Nanobody substitutions against a Synechococcales acetyltransferase

The surface that this nanobody covers is helical and rich in charge, with glutamates and arginines set among leucines. It belongs to an acetyltransferase from Synechococcales, and the sequence used may be just one domain of that protein. All structures and binding effects described here are inferred by computation, not observed.

Target sequence: MAEPTLQELQDSIEELEAYRNRLRDDVIAMGKKLKLPQKRIDATVAEHAELQRLEEVLEQLLKQRDTMANA

Starting nanobody: QVQLQESGGGLVQAGDSLRLSCTTSGSINSGYSMGWFRQAPGEEREFGASISFSGYTIYADSVKGRFTISRDNAKNTVYLQMNSLKAEDTAVYYCAASNRLDMTRSSRIDYWGQGTQVTVSS

Predicted complex (target, then binder):
């Protein structure tokens, strides 16, 4: 697979951040619908497996971008 | 309602160290990145350092090697250890929170603190 350009990588980061934020907002909204205390909602977000996986992917993309920008 | 409160600013001599803290007086949503911007008189707010919820750090070139950011998620607190301070570090330091891991631009900030003054005399 061809390496992305720096701009393609930046676009992917921004799209994935937007997706992560929508998912987090959905998790929060469900907690509010279930009338969970705010601390429980915060814990649910922190422990959410897909949100954790998205953050890990974003970290790798950010590291890749920084490597490309310095090359 | 999220509010950010900085503490630890003050007047120090060049070469000194100072540690800033930022805590919320309310609940902040998990998954937020936290960081610090600074503003010298007559200048725009500029990015200093940030740390993601999982601990990924970003530093502006001007502070790399001298500043260290850390966070304690259980206390909703972020710290900025500032070593080898220079007169050019004199600024109001603003705590910031963003729902993006890359929060290096001020336009990406969701919440700002009120600021704490750091003054470095020579």
């Amino acid at each position: 697979m061809a390496e992305p350009t720096l701009q393609e990588l930046q676009d992917s980061i921004e799209e994935l951040e937007a997706y992560r934020n929508r998912l987090r907002d959905d998790v929060i909204a469900m907690g509010k619908k279930l009338k969970l205390p705010q601390k429980r909602i915060d814990a649910t977000v922190a422990e959410h497996a897909e949100l954790q996986r998205l953050e890990e992917v974003l970290e790798q993309l950010l590291k890749q971008r920084d490597t490309m920008a310095n090359a | 309602q999220v509010q950010l409160q900085e503490s630890g600013g003050g007047l120090v001599q060049a070469g000194d160290s100072l540690r800033l803290s930022c805590t919320t007086s309310g609940s902040i949503n998990s998954g937020y990145s936290m960081g610090w911007f600074r503003q010298a008189p007559g200048e725009e707010r500029e990015f200093g350092a940030s740390i993601s919820f999982s601990g990924y750090t970003i530093y502006a070139d001007s502070v790399k090697g001298r500043f260290t950011i850390s966070r304690d998620n259980a206390k909703n607190t972020v710290y900025l250890q500032m070593n080898s301070l220079k007169a050019e570090d004199t600024a109001v330091y603003y705590c910031a929170a963003s729902n993006r891991l890359d929060m290096t631009r001020s336009s990406r900030i969701d919440y700002w603190g009120q600021g704490t003054q750091v003054t470095v005399s020579s």

Residues are numbered sequentially along each chain, not by an antibody scheme. Every substitution is made in the binder's working design, initially the starting nanobody, and carries forward only if the new design is predicted to bind better.

The first design combines S54H and D102L. In CDR2, binder S54 hydrogen bonds to target E55 and E59. In CDR3, binder D102 forms a salt bridge with target R65, rests against L62 and bonds to E17 through its backbone. This binder is predicted to underperform the working design, and the model cannot place it reliably. Losing either the serine's hydroxyl or the aspartate's charge could be responsible.

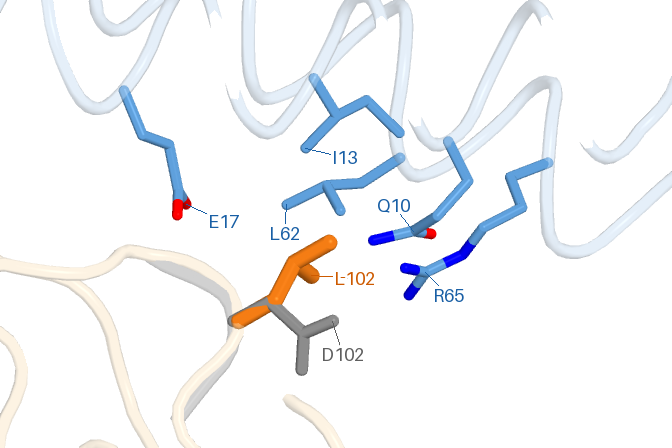
D102L, laid onto the earlier design's pose, is shown near target E17, L62 and R65, with the old side chain gray, the new one orange and target residues blue. Throughout, dashed lines are the polar contacts of just the one model drawn; the discussion ignores those that don't recur across predictions.

L101K alters a CDR3 leucine that lies against target R20, E55 and L58 and makes a backbone hydrogen bond to E17. It seems to diminish predicted affinity sharply, and no dependable pose emerges. Despite the nearby glutamates, the site probably needs nonpolar bulk more than a positive charge.

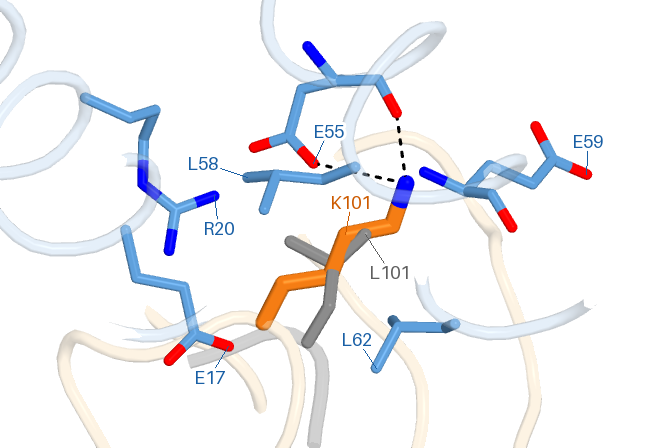
L101K is shown with target E17, R20, E55 and L58.

N99H and D102T are made together in CDR3. Binder N99 touches target N21 and bonds through its backbone to R20, while binder D102 pairs with target R65. The substitutions greatly reduce predicted affinity and leave the pose uncertain. Threonine cannot keep the salt bridge, though the histidine may also contribute.

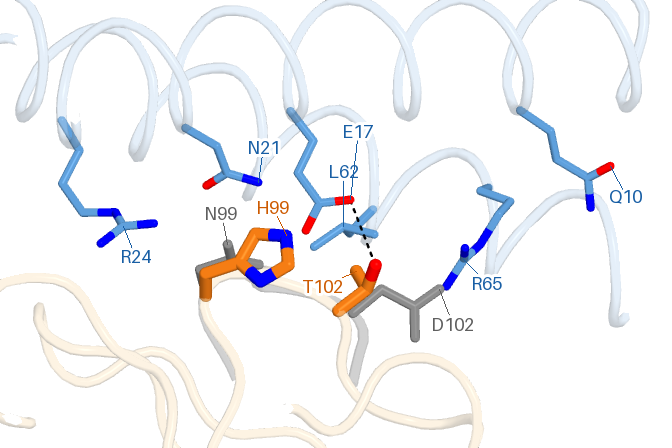
N99H and D102T are shown with target E17, N21, L62 and R65.

L101D replaces the leucine beside target R20, E55 and L58 with a short acid. According to the prediction, this variant binds far worse than the working design, with no reliable placement. Aspartate would remove nonpolar contact and bring negative charge close to target E17 and E55, a likely double penalty.

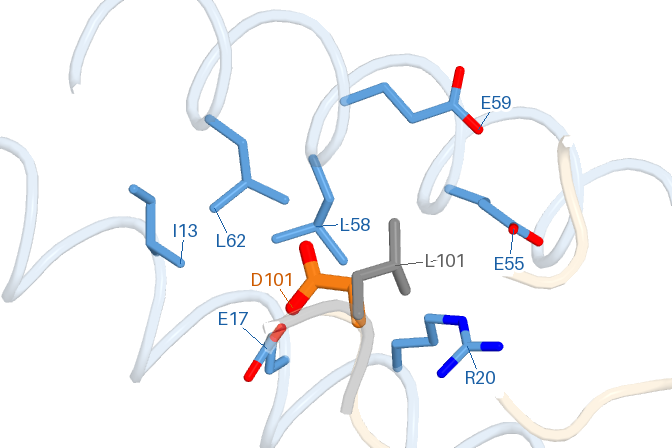
L101D, laid onto the earlier design's pose, is shown with target E17, R20, E55 and L58.

R100K exchanges one basic CDR3 residue for another where the arginine leans on target E17. In this binder, it boosts predicted binding, giving a new working design. The lysine keeps that contact, while binder N99 gains a backbone hydrogen bond to target N21 and binder R108 gains a salt bridge with target E17. The slimmer side chain may let the loop settle more closely.

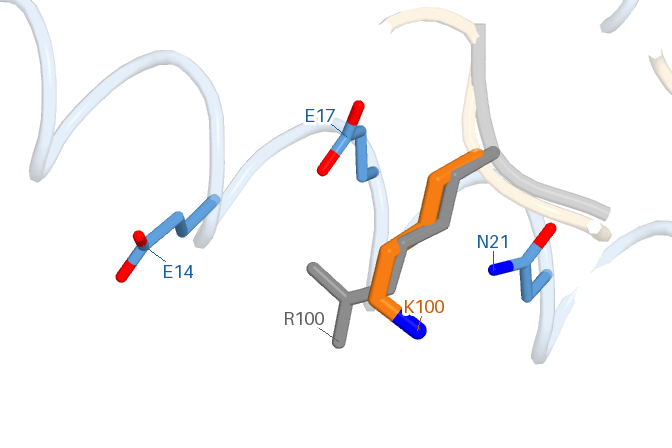
R100K is shown with target E14, E17 and N21.

L101Y puts an aromatic ring in place of the leucine, which now touches target E55, L58, E59 and L62 and keeps its backbone bond to E17. Against the target, this form is predicted to perform far worse than the working design. Its pose is too uncertain for contacts to explain why the ring is poorly tolerated in this setting.

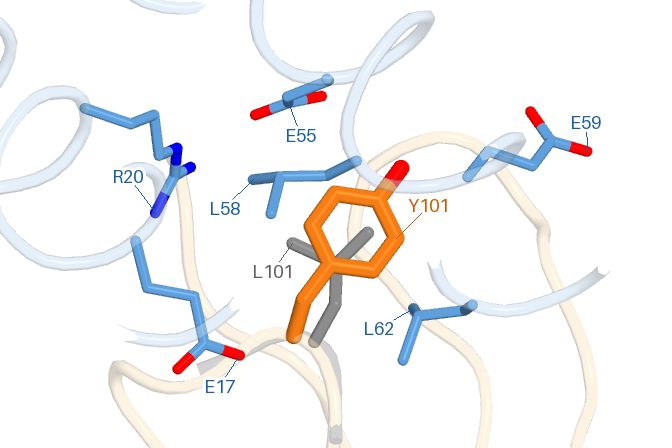
L101Y is shown with target E55, L58, E59 and L62.

N29A and G31Q both fall in CDR1, where binder N29 has no steady target contact and the backbone of G31 bonds to target R20. The binder carrying them is expected to fall well short of the working design. The glutamine touches target V45 and adds a backbone bond to R24, but binder S30 loses target V45 and binder S52 loses its bond to target E55. A side chain in place of glycine may disturb neighboring loops, although N29A could also matter.

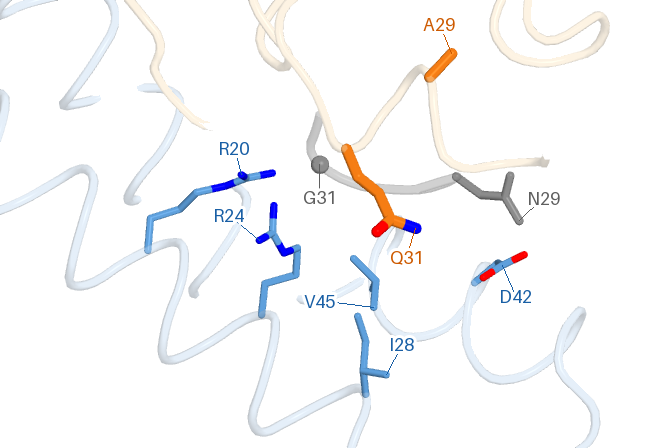
G31Q and N29A are shown with target R20, R24 and V45.

S54T is paired with R105S. Binder S54 bonds to target E55 and E59, with its backbone also engaging E55, while binder R105 in CDR3 has no steady contact. The pair seems to diminish predicted affinity. Threonine keeps the side-chain bonds but loses the backbone one. Its extra methyl may shift the loop, or removing an arginine may weaken attraction to this acidic surface.

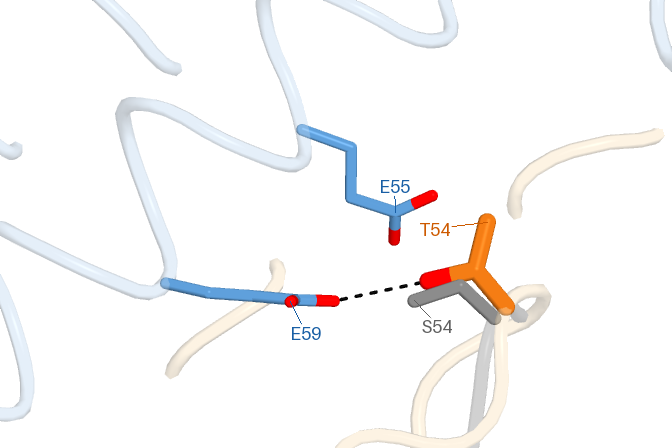
S54T is shown with target E55 and E59.

Y56V and I58Y move a tyrosine along CDR2. Binder Y56 lies against target E59, L62 and K63, whereas binder I58 makes no lasting contact. The substitutions greatly enhance predicted affinity, and both enter the working design. Binder Y58 takes over those contacts and hydrogen bonds to target D66 and the backbone of L62, while binder V56 rests on target E55 and E59. CDR1 also gains contacts, though a few are lost elsewhere. The ring seems better placed here, but neither substitution is tested alone.

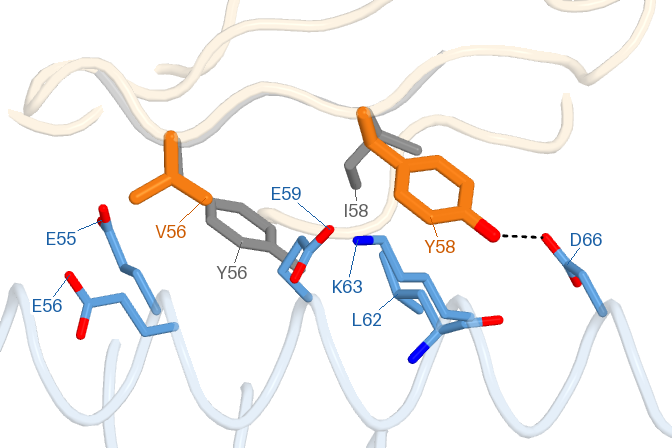
Y56V and I58Y are shown with target E55, E59, L62, K63 and D66, the old binder laid onto the new pose.

V56N makes a polar residue of the valine that sits against target E55 and E59. According to the prediction, this variant binds far worse than the working design. Asparagine hydrogen bonds to target E59, but the valine's packing disappears, and binder Y58 loses target K63 and its bond to the L62 backbone. An exposed hydrogen bond, which must compete with water, is probably a poor trade for these contacts.

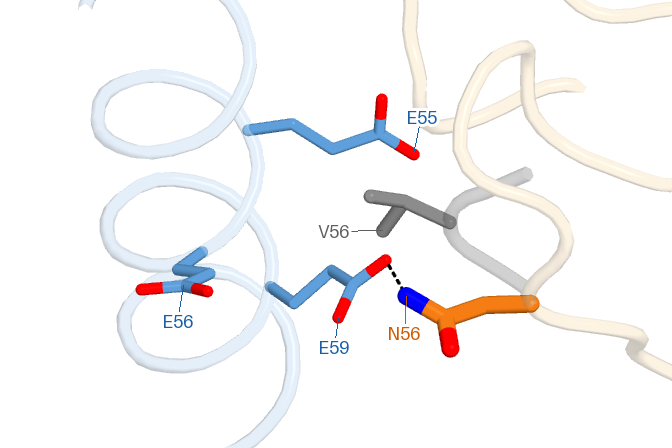
V56N is shown with target E55, E56 and E59.

S52Y and V56I enlarge two CDR2 residues. Binder S52 hydrogen bonds to target E55, and binder V56 touches target E55 and E59. In this binder, the pair reduces predicted binding. The isoleucine reaches target E56 as well, but the tyrosine only presses against E55, and binder N99 loses its backbone bonds to target R20 and R24. The added bulk may nudge CDR3 out of position.

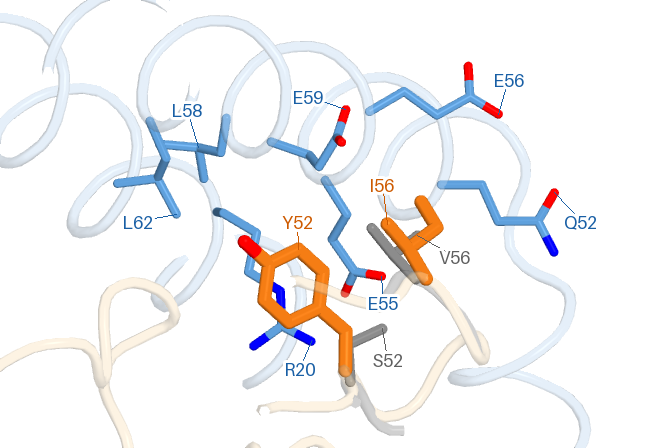
V56I and S52Y are shown with target E55, E56 and E59.

S30D comes with Y58Q. In CDR1, binder S30 touches target I28 and bonds to Q38 and D42, while binder Y58 spans target E59, L62, K63 and D66. This form is predicted to perform far worse than the working design. The aspartate sits close to the like charge of target D42, and the glutamine only grazes target L62 and R65. Repulsion and loss of the ring are both plausible causes.

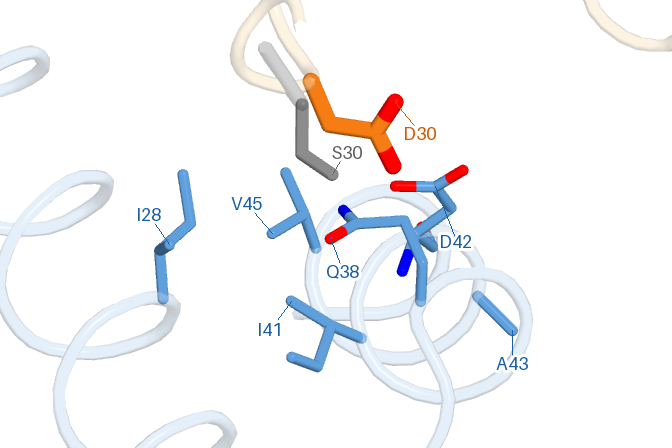
S30D is shown with target I28, Q38 and D42.

The next design combines S30D, G31P and D102N. Binder S30 bonds to target Q38 and D42, the G31 backbone to target R20 and R24, and binder D102 pairs with target R65. The resulting binder is predicted to underperform the working design by a wide margin, and its position is unresolved. Charge repulsion, proline's backbone constraint and the missing salt bridge could each contribute.

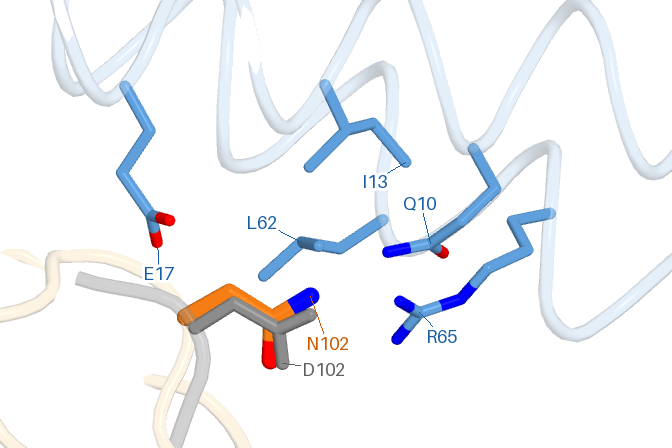
D102N, laid onto the earlier design's pose, is shown with target E17, L62 and R65.

G31Q, D102N and R108P alter the glycine that bonds to target R20 and R24, the aspartate paired with target R65, and a CDR3 arginine that forms salt bridges with target E14 and E17. Together they seem to diminish predicted affinity severely. The glutamine keeps the bond to target R24 and touches I28, the asparagine holds R65 by only a hydrogen bond, and the proline makes no steady contact. The lost charge pairs are a likely cause.

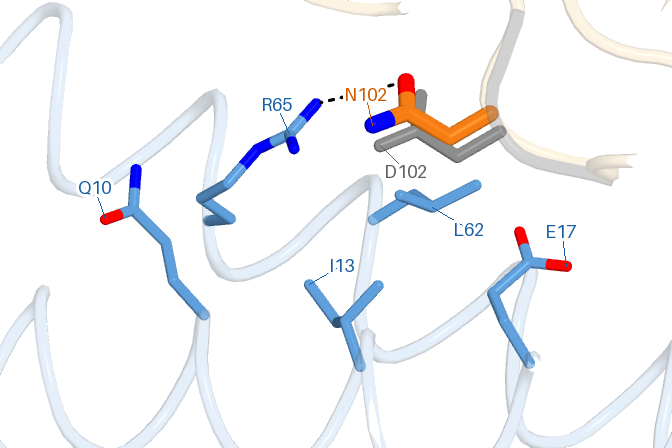
D102N is shown with target E17, L62 and R65.

V56K, L101Y and I109V are made together. Binder V56 touches target E55 and E59, binder L101 lies against target R20, E55 and L58, and binder I109 in CDR3 has no steady contact. The substitutions enhance predicted affinity, and all three join the working design. The lysine lies along target E56, and V109 still makes no steady contact. Binder Y101 keeps the leucine's contacts and also rests against target E17, E59 and L62, while binder F53 shifts onto target R20, R24 and L51. Broader packing may explain the gain, but no single substitution can be credited. Since L101Y fares badly in the earlier setting, its effect apparently depends on other residues, perhaps those of CDR2.

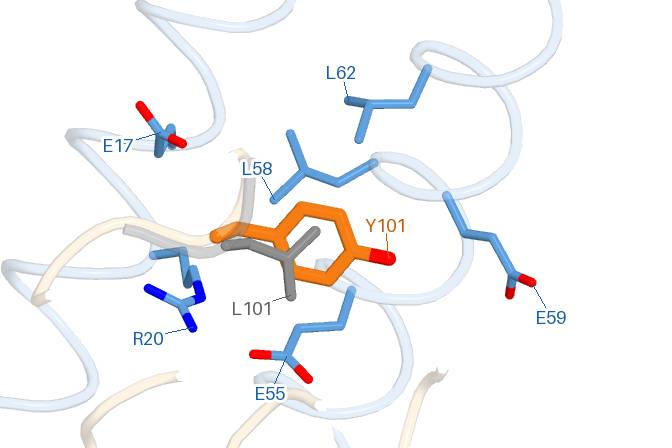
L101Y is shown with target E17, R20, E55, L58, E59 and L62.

S30I and D102N replace the serine that now bonds to target D42 and the aspartate that pairs with target R65. According to the prediction, this variant binds far worse than the working design. The pose shifts, leaving the isoleucine against target I28 and Q38 and the asparagine just brushing target L62. The original polar contacts probably help hold the binder in register.

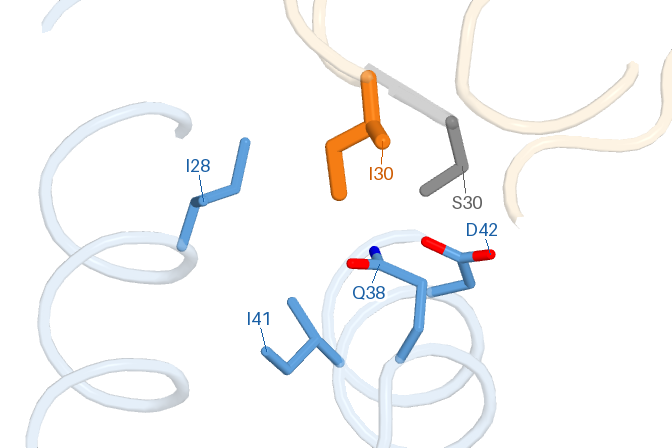
S30I is shown with target I28, Q38 and D42.

F53I, Y101D and D102N change the center of the interface. Binder F53 in CDR2 contacts target R20, R24, V45, L51 and E55, binder Y101 covers target L58 and its surroundings, and binder D102 pairs with target R65. In this binder, they greatly reduce predicted binding, and no trustworthy pose remains. The loss of both rings and the salt bridge may all matter, and aspartate at binder position 101 has already fared badly alone.

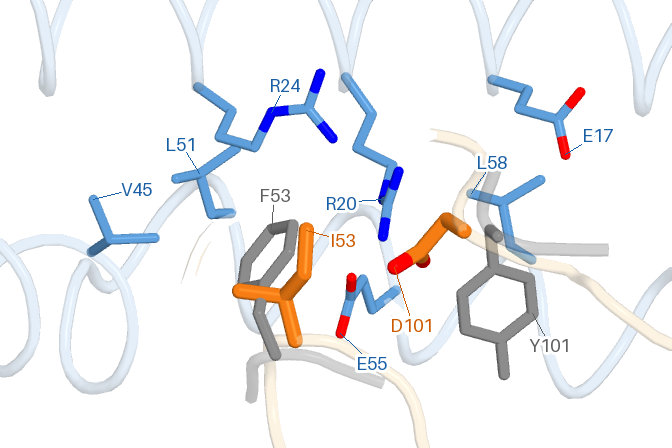
Y101D and F53I, laid onto the earlier design's pose, are shown with target R20, R24, L51, E55 and L58.

K56D reverses the charge of the lysine lying along target E56. This form is predicted to perform far worse than the working design, with no well-defined pose. A short acid among target E55, E56 and E59 would probably be repelled, and it offers little hydrocarbon for packing.

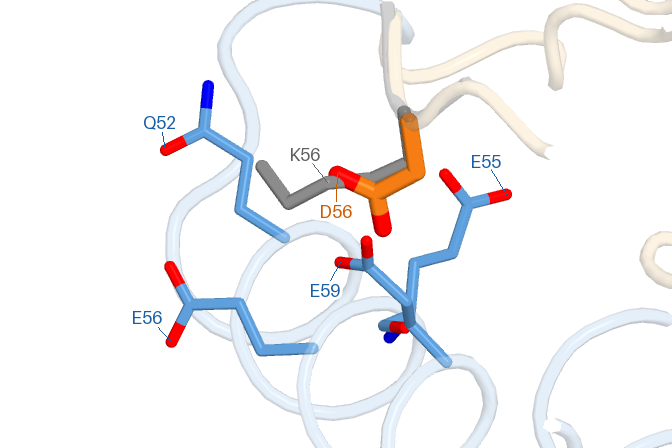
K56D, laid onto the earlier design's pose, is shown with target E55, E56 and E59.

S30L and D102N change the binder's hydrogen bond partner for target D42 and its salt bridge partner for target R65. The binder carrying them is predicted to fall far behind the working design. The pose moves, with the leucine touching target Q38 and the asparagine making only faint contact with target L62. Binder F53 also loses target R20 and R24. As with S30I and D102N, the lost polar anchors are the likely cause, though their effects cannot be separated.

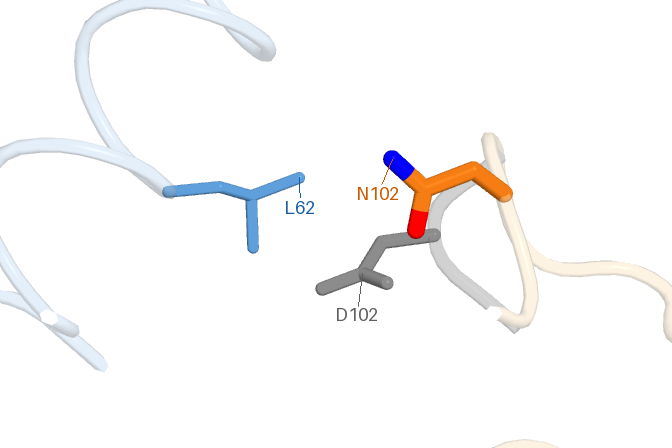
D102N is shown with target L62, the old binder laid onto the new pose.

The best design overall is the one reached with V56K, L101Y and I109V. Relative to the start, it carries Y56K, I58Y, R100K, L101Y and I109V. It is predicted to bind far better than the starting nanobody, and its interface is modelled with confidence.

Final nanobody: QVQLQESGGGLVQAGDSLRLSCTTSGSINSGYSMGWFRQAPGEEREFGASISFSGKTYYADSVKGRFTISRDNAKNTVYLQMNSLKAEDTAVYYCAASNKYDMTRSSRVDYWGQGTQVTVSS

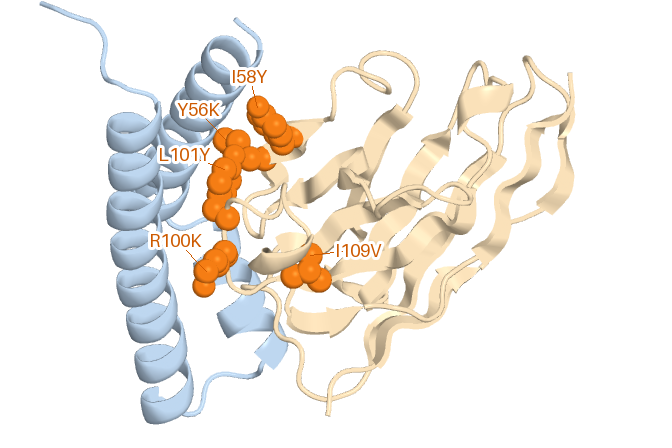
The whole final complex is shown with the target pale blue, the binder pale orange and side chains that differ from the start as orange spheres.

The predictions favor nonpolar and aromatic contact across the middle of this surface. Binder F53 covers target R20, R24, V45 and L51, and binder Y58 lies over target L62 and K63 while bonding to D66. Binder position 101, against target L58, suits leucine, or tyrosine in the final setting, but neither lysine nor aspartate. Binder position 56 does well with valine or lysine and poorly with asparagine or aspartate, and position 100 prefers lysine to arginine.

Around this core, the predictions favor keeping the polar anchors: binder D102 for target R65, binder R108 for target E14 and E17, binder S30 for target D42, and binder S52 and S54 for target E55. Backbone bonds from binder G31 and N99 to target R24, and from positions 101 and 102 to target E17, add support. Because the anchors are only changed in combination, their individual worth is less certain. The changes to avoid are new acids beside the target's carboxylates, loss of the salt bridges, and larger residues in place of the interface serines and glycine.